# Binding an exposed strand on a fimbrial chaperone

A β-strand poses two chemical problems for a binder: its backbone needs hydrogen-bond partners, and its greasy side chains need cover from water. The target here, a fimbrial biogenesis chaperone from Providencia, presented such a strand, and the binder was an 87-residue minibinder. All structures and binding outcomes were computed, and none was measured.

Target sequence: MKKIFFSICICLFSISNISQASGISVGGTRFVYEENKREIDIPIFNSDKEKPFLIQSWVSPFNGEGKAPFIATPPLFRIEPDTNGSARISYIGEPINSNEEKIYLLNIKSIPPKNNSIENELQIIINSQFKLFFKVERY

Starting design: DDDDDDDVDDLDPKLEKLIEAQLLFVQNKKLQKKVRRAIRKLVKGSLRKIKKKKVKKASGTATIPFDDEIVTVEIEVKVKSKPKSKS

Predicted starting complex, target first:
Amino acid sequence: MKKIFFSICICLFSISNISQASGISVGGTRFVYEENKREIDIPIFNSDKEKPFLIQSWVSPFNGEGKAPFIATPPLFRIEPDTNGSARISYIGEPINSNEEKIYLLNIKSIPPKNNSIENELQIIINSQFKLFFKVERY
Amino acid sequence: DDDDDDDVDDLDPKLEKLIEAQLLFVQNKKLQKKVRRAIRKLVKGSLRKIKKKKVKKASGTATIPFDDEIVTVEIEVKVKSKPKSKS
Repeated sequence: MKKIFFSICICLFSISNISQASGISVGGTRFVYEENKREIDIPIFNSDKEKPFLIQSWVSPFNGEGKAPFIATPPLFRIEPDTNGSARISYIGEPINSNEEKIYLLNIKSIPPKNNSIENELQIIINSQFKLFFKVERY
Repeated sequence: DDDDDDDVDDLDPKLEKLIEAQLLFVQNKKLQKKVRRAIRKLVKGSLRKIKKKKVKKASGTATIPFDDEIVTVEIEVKVKSKPKSKS
């Protein structure tokens, strides 16, 4: 029984190691901004061992039109290999005098380093949009 | 999962490396698989357009919604001039 258990565990462990991923990831998929907060931090991780990435961040309206009342600081930054960074998001709009919760889109765009030595240049830009819930705090 | 990997012709290994490096941005594995297929399709389509229309570049976009996340991919393929004078 124990020897069979060991064999099964070894196989499972091997399969799990194949699933390793490295690169940029965002810490979360649902973000909440409470009105009384000065800012929120969006953690971003670069688990790539060799490549840095440029990260561009901004908040857009849920319908995709107009300007959202937020700023990202910094709006563009570099994340070195195997390091962490964060995008700081601050509400800059007028106080909301209702109990309405609003939804915005948090955009995190990953821009890889240029590869000038490749015969066919391929640029891939990925923008991930997450829901940003704006909650009005009752007081 | 493996059965879905053979639905397209092979790409240049250098292009596959570029695709895989950027896919690391998408951490959810189910979403990553969807994004990988979309990028491969866009790249292959762009390469075919370049050859068929004899142009030097082509681009494409795709939007992949998944749970509370929406991934938008923009790609551009440029062919560098190749004076392929094989003497």

Initially, the binder's second strand paired with the target from Glu121 to Gln129, while its helices covered target Leu122, Ile124 and Ile126. Below, residues belong to the binder unless marked as the target's.

## Trial 1: Ile70Thr/Thr72Ser

Ile70 and Thr72 formed backbone hydrogen bonds with target Gln129 and Asn127. Computed binding was essentially unchanged. Both bonds survived, as main-chain pairing can with different side chains.

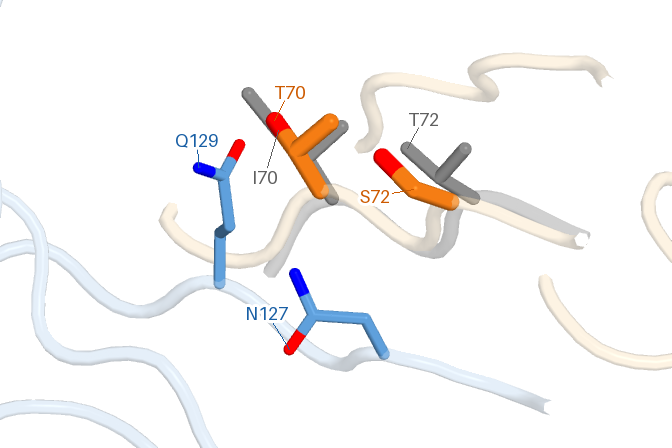
Ile70Thr/Thr72Ser beside target Asn127 and Gln129, with old side chains gray, new ones orange and target residues blue. These views use one predicted model apiece and draw its polar contacts as dashes; the text goes by what most predictions agree on, which may be fewer bonds.

## Trial 2: Leu24Ile/Gln27Ser

Leu24, in the first helix, lay against target Ala21, Ser22 and Gly23, and loop residue Gln27 grazed target Ser25 and Val26. The modelled interaction held level. Ile24 touched target Gly23 and bonded to its backbone, while Ser27 stayed peripheral.

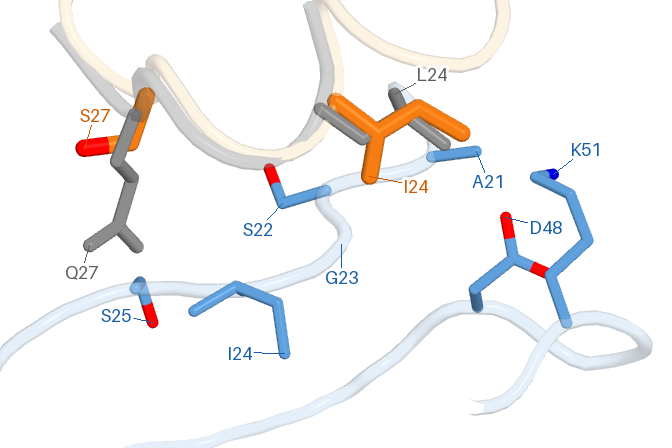
Leu24Ile/Gln27Ser near target Ala21 through Ser25.

## Trial 3: Glu74Asp/Lys78Tyr

Glu74 and Lys78 paired with the backbone of target Ile125 and Glu121. Computed binding fell sharply. The new residues paired with target Asn127 and Gln123, a two-residue slip in register, and Ile19 and Ile39 lost target Ile124. Aspartate's poor strand propensity may have contributed.

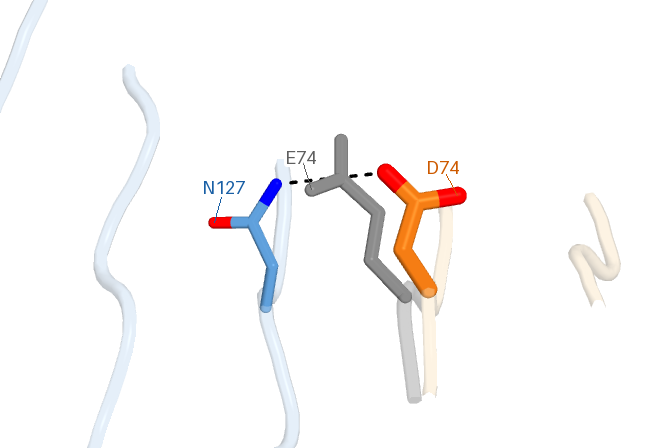
Glu74Asp near target Asn127, with the old binder laid onto the new pose.

## Trial 4: Leu18Phe/Val71Trp

Helical Leu18 contacted target Ile118 and Leu122, and strand residue Val71 brushed target Ile126 through Ser128. The pair was computed to be strongly unfavorable. No reliable binding arrangement emerged, so crowding by the larger rings is only a guess.

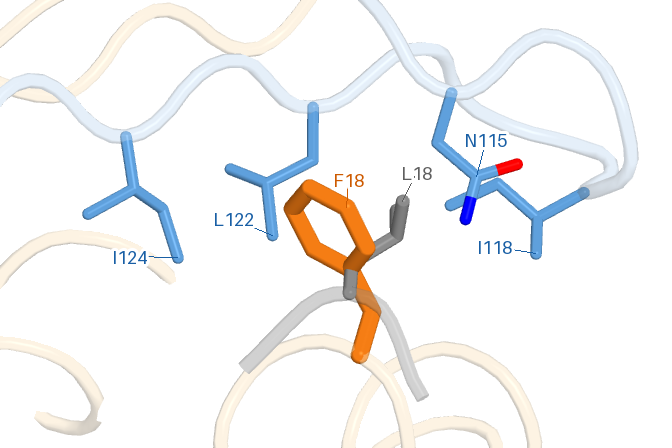
Leu18Phe near target Ile118, Leu122 and Ile124.

## Trial 5: Leu24Arg/Asp68Ser

Leu24 covered target Ala21 through Gly23, while loop residue Asp68 touched target Arg30 and formed a salt bridge with target Lys131. The modelled interaction weakened. Arg24 bonded to the backbone of target Gln20, but Ser68 made only glancing contacts, so the lost charge pair may have mattered.

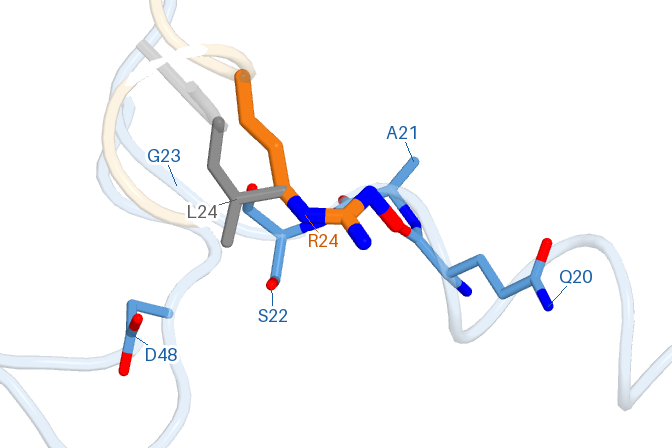
Leu24Arg near target Gln20 and Ser22.

## Trial 6: Gln22Glu/Glu76Arg

Helical Gln22 hydrogen-bonded to the backbone of target Ser110 and Ile124 and touched target Pro112; Glu76 paired with target Gln123. The result was computed to be neutral. Glu22, lacking the amide donor, kept only its packing with target Ile124, suggesting those bonds were dispensable. Arg76 preserved the strand pairing despite its reversed charge.

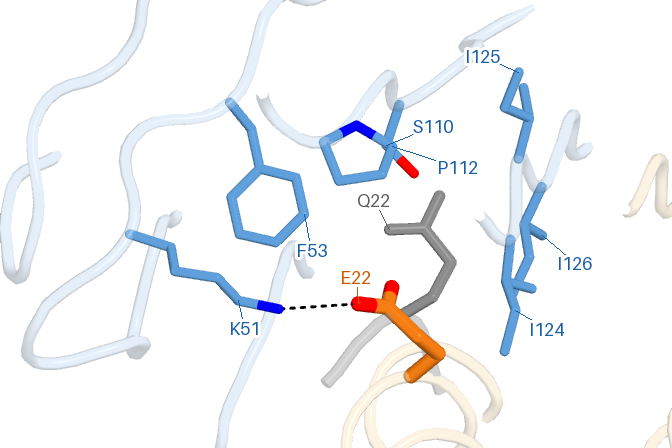
Gln22Glu near target Ser110, Pro112 and Ile124.

## Trial 7: Thr72Ile/Glu74Tyr

Thr72 and Glu74 paired with the backbone of target Asn127 and Ile125. Computed binding went up, and this became the best design so far. Both bonds remained, and Ile72 added side-chain contact with target Gln129. Isoleucine and tyrosine both suit β-strands and may have steadied the pairing, though their contributions could not be separated.

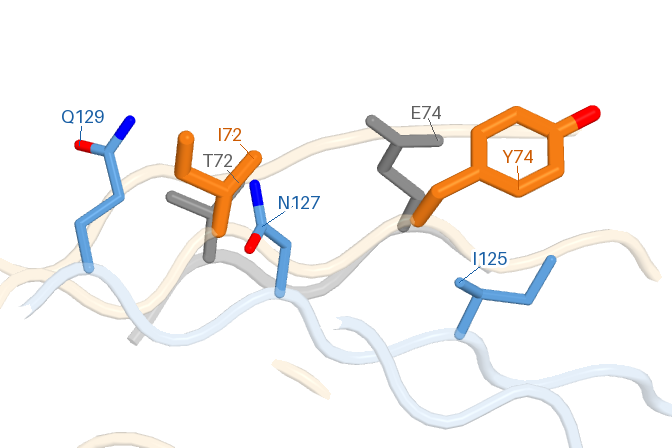
Thr72Ile/Glu74Tyr beside target Ile125, Asn127 and Gln129.

## Trial 8: Gln22Ile/Ser81Tyr

Gln22 touched target Pro112 and Ile124, bonding to the latter's backbone; Ser81 had no consistent partner. The modelled interaction became much weaker. Ile22 met target Ile124 and Ile126, Tyr81 skimmed target Asn120, and the binder shifted, pulling Ile19 off target Ile124. The added hydrophobic surface may have encouraged a poorer placement.

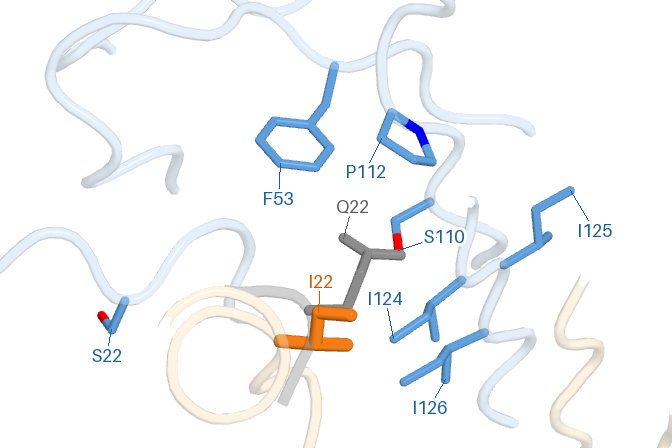
Gln22Ile near target Pro112, Ile124 and Ile126.

## Trial 9: Leu24Glu/Glu69Asp

Leu24 rested on target Ser22 and Gly23, and strand residue Glu69 on target Phe130. These substitutions were computed to be highly unfavorable. Neither new residue made firm contact, and Gln22 lost target Pro112. Aspartate may have been too short to cover the aromatic ring, and glutamate too polar to replace leucine.

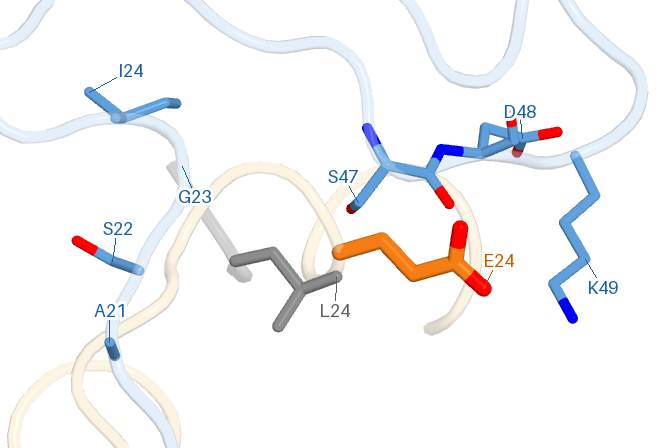
Leu24Glu near target Ser22, Gly23 and Ser47.

## Trial 10: Leu15Phe/Phe25Asn

In the first helix, Leu15 touched target Leu122, and Phe25 touched target Ile24 and Ser110. The modelled interaction grew stronger, and both substitutions joined the best design so far. Phe15 spread across target Ile118, Glu121 and Leu122, Asn25 bonded to the backbone of target Ile24, and Val26 gained target Ile126. Wider cover and the new bond plausibly outweighed contacts lost at Gln22 and Lys80.

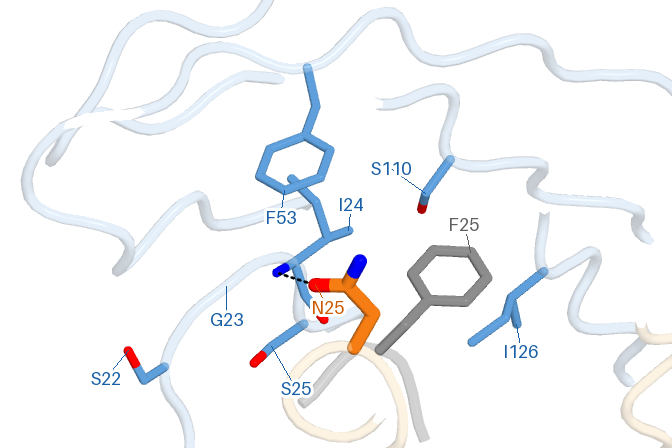
Phe25Asn near target Ile24 and Ser110.

## Trial 11: Arg36Lys/Tyr74Asn

Arg36, in the second helix, had no lasting target contact, and Tyr74 paired with target Ile125. Computed binding went down. Lys36 remained unengaged, while Asn74 bonded to target Asn127 as the binder slid and Ile19 left target Ile124. This echoed Asp74, suggesting that short polar side chains here destabilized the register.

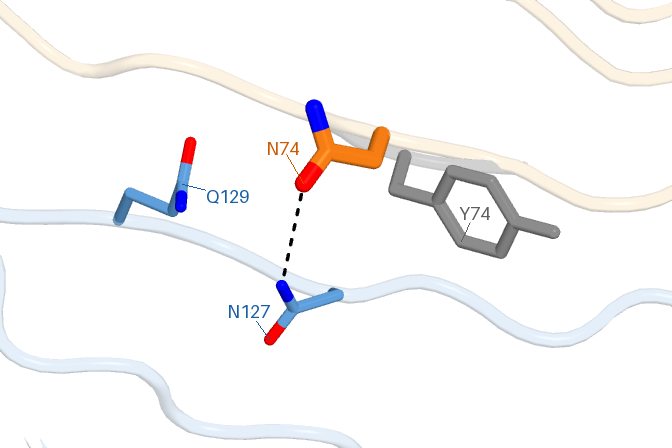
Tyr74Asn near target Asn127 and Gln129, with the old binder laid onto the new pose.

## Trial 12: Asn25Leu/Tyr74Asn

Asn25 bonded to the backbone of target Ile24, and Tyr74 to that of target Ile125. Computed binding dropped steeply. Asn74 again moved to target Asn127, Leu25 hardly reached the target, and Val26 lost target Ile126. Leucine's side chain cannot hydrogen-bond, which may explain why this loss exceeded the previous one.

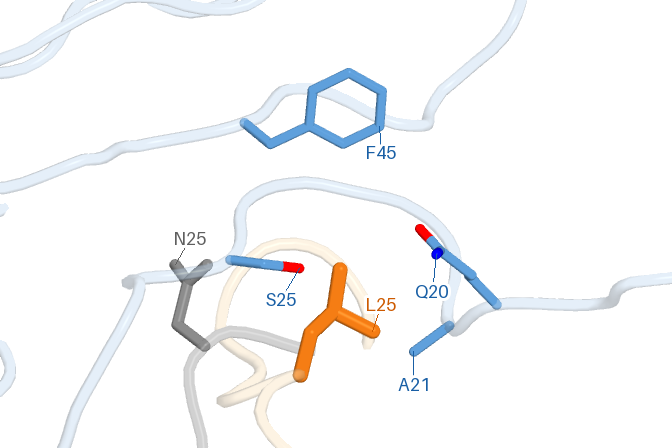
Asn25Leu near target Ala21 and Ser25, with the old binder laid onto the new pose.

## Trial 13: Lys14Glu/Glu76Thr

Helical Lys14 leaned on target Ile118, and Glu76 paired with target Gln123. The modelled interaction stayed about the same. Glu14 bonded to target Ser117, and Thr76 kept the pairing. Gains at Lys78 and Lys80 perhaps offset packing lost at Ile19 and Val26.

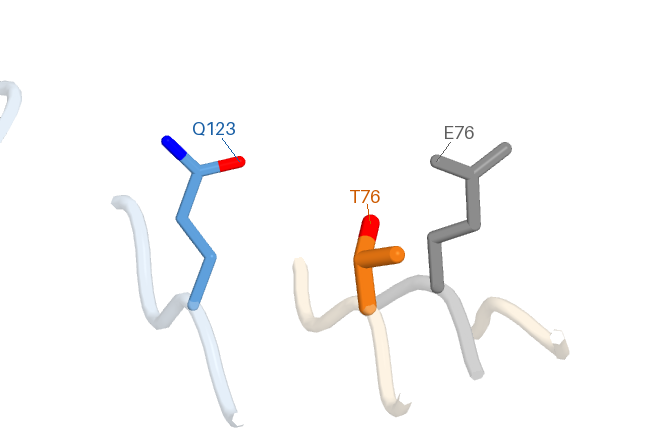
Glu76Thr beside target Gln123.

## Trial 14: Phe15Leu/Ile72Met

Phe15 covered target Ile118, Glu121 and Leu122, while Ile72 paired with target Asn127 and touched target Gln129. The changes were computed to be unfavorable. Leu15 reached only target Leu122, and Val26 lost target Ile126. Met72 retained its partners, so reduced cover at position 15 was a plausible cause, although methionine's flexibility could also have counted.

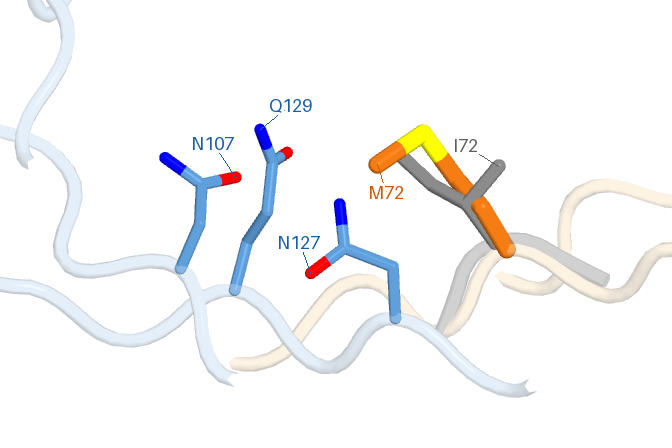
Ile72Met beside target Asn127 and Gln129.

## Trial 15: Leu24Pro/Tyr74Glu

Leu24 touched target Ser22, and Tyr74 paired with target Ile125. Computed binding showed no clear change. Pro24 met target Ile126, Asn25 lost target Ile24, and Lys14 gained a salt bridge with target Glu121. Glu74 held the register, so an aromatic ring was apparently not required there.

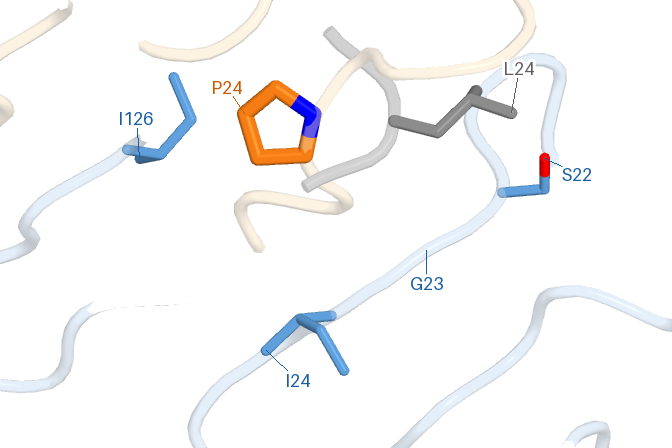
Leu24Pro near target Ser22 and Ile126.

## Trial 16: Val26Lys/Glu69Asp

Loop residue Val26 covered target Ile126, and Glu69 lay against target Phe130. The modelled interaction weakened greatly. Lys26 turned toward target Ala21 and Ser22, Asp69 again made only faint contact, and Asn25 lost its bond as the binder shifted. Uncovering either hydrophobic target residue could have been costly.

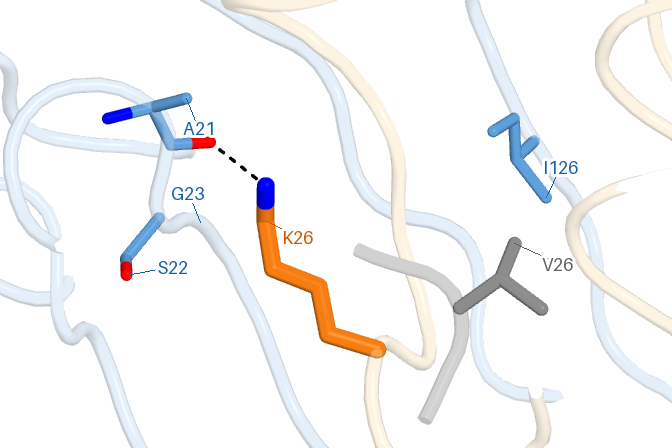
Val26Lys near target Ala21, Ser22 and Ile126.

## Trial 17: Phe15His/Ile70Thr

Phe15 spanned target Ile118, Glu121 and Leu122, and Ile70 paired with target Gln129. The combination was computed to be roughly neutral. His15 kept target Leu122 and bonded to the backbone of target Asn120, perhaps compensating for its less greasy ring. Thr70 again preserved the pairing.

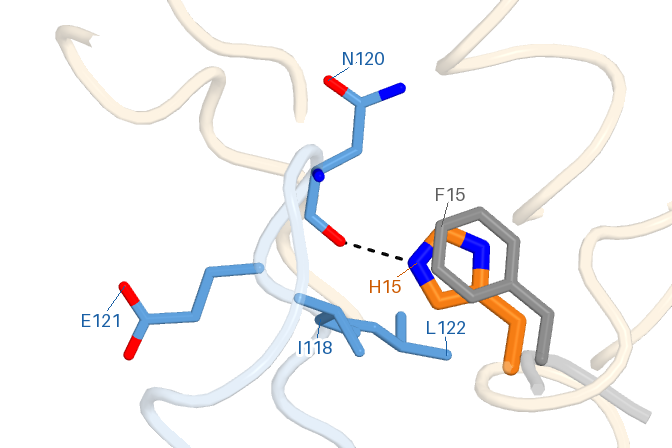
Phe15His near target Ile118, Asn120 and Leu122.

## Trial 18: Ile19Asp/Ile70Thr

Helical Ile19 sat against target Ile124, and Ile70 paired with target Gln129. Computed binding declined. In a shifted pose, Asp19 formed a salt bridge with target Lys51 but approached the like charge of target Asp48, and Thr70 lost its pairing. Since Thr70 had been tolerated before, placing a charge in the hydrophobic patch was the likelier cause.

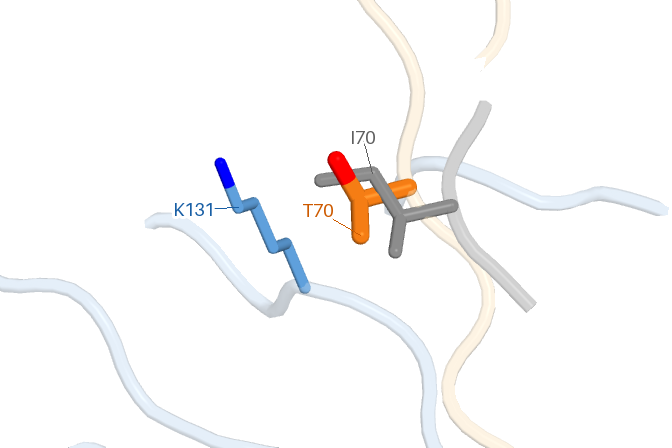
Ile70Thr near target Lys131, with the old binder laid onto the new pose.

## Trial 19: Ile39Trp/Ile75Leu

Ile39 in the second helix and Ile75 in the strand both contacted target Ile124. The modelled interaction was far weaker. The binder adopted a different pose, with Trp39 on target Ile126 and Leu75 scarcely engaged. The space around target Ile124 probably could not accommodate the altered shapes.

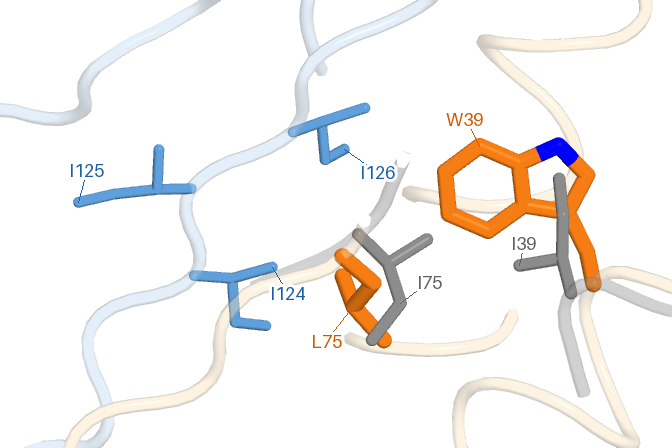
Ile39Trp/Ile75Leu near target Ile124 through Ile126, with the old binder laid onto the new pose.

## The resulting design

The best design overall came from trial 10 and carried Leu15Phe/Phe25Asn/Thr72Ile/Glu74Tyr. It was predicted to bind better than the start, with a confidently modelled interface.

Final sequence: DDDDDDDVDDLDPKFEKLIEAQLLNVQNKKLQKKVRRAIRKLVKGSLRKIKKKKVKKASGTATIPFDDEIVIVYIEVKVKSKPKSKS

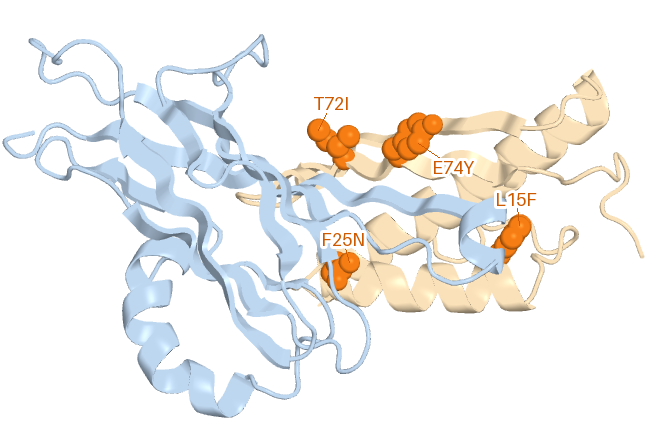
The final complex, with the target pale blue, the binder pale orange and side chains differing from the start as orange spheres.

## What this target wants

The predictions favored a strand held in register, with binder positions 70, 72, 74, 76 and 78 pairing with target Gln129, Asn127, Ile125, Gln123 and Glu121. Positions 70 and 76 tolerated varied side chains. Isoleucine suited 72, and tyrosine or glutamate suited 74.

They also favored fitted hydrophobic cover: Phe15, Leu18 and Val43 on target Leu122; Ile19, Ile39 and Ile75 on target Ile124; and Val26 on target Ile126. Histidine was an acceptable alternative at 15. At the margins, the preferred design used Asn25 to bond to the backbone of target Ile24, and the length of Glu69 to reach target Phe130.

The predictions argued against aspartate or asparagine at 74, aspartate at 69, charges at 19, 24 or 26, isoleucine at 22, and large rings at 18, 39 or 71. Because every trial combined substitutions, these single-position preferences remain inferences.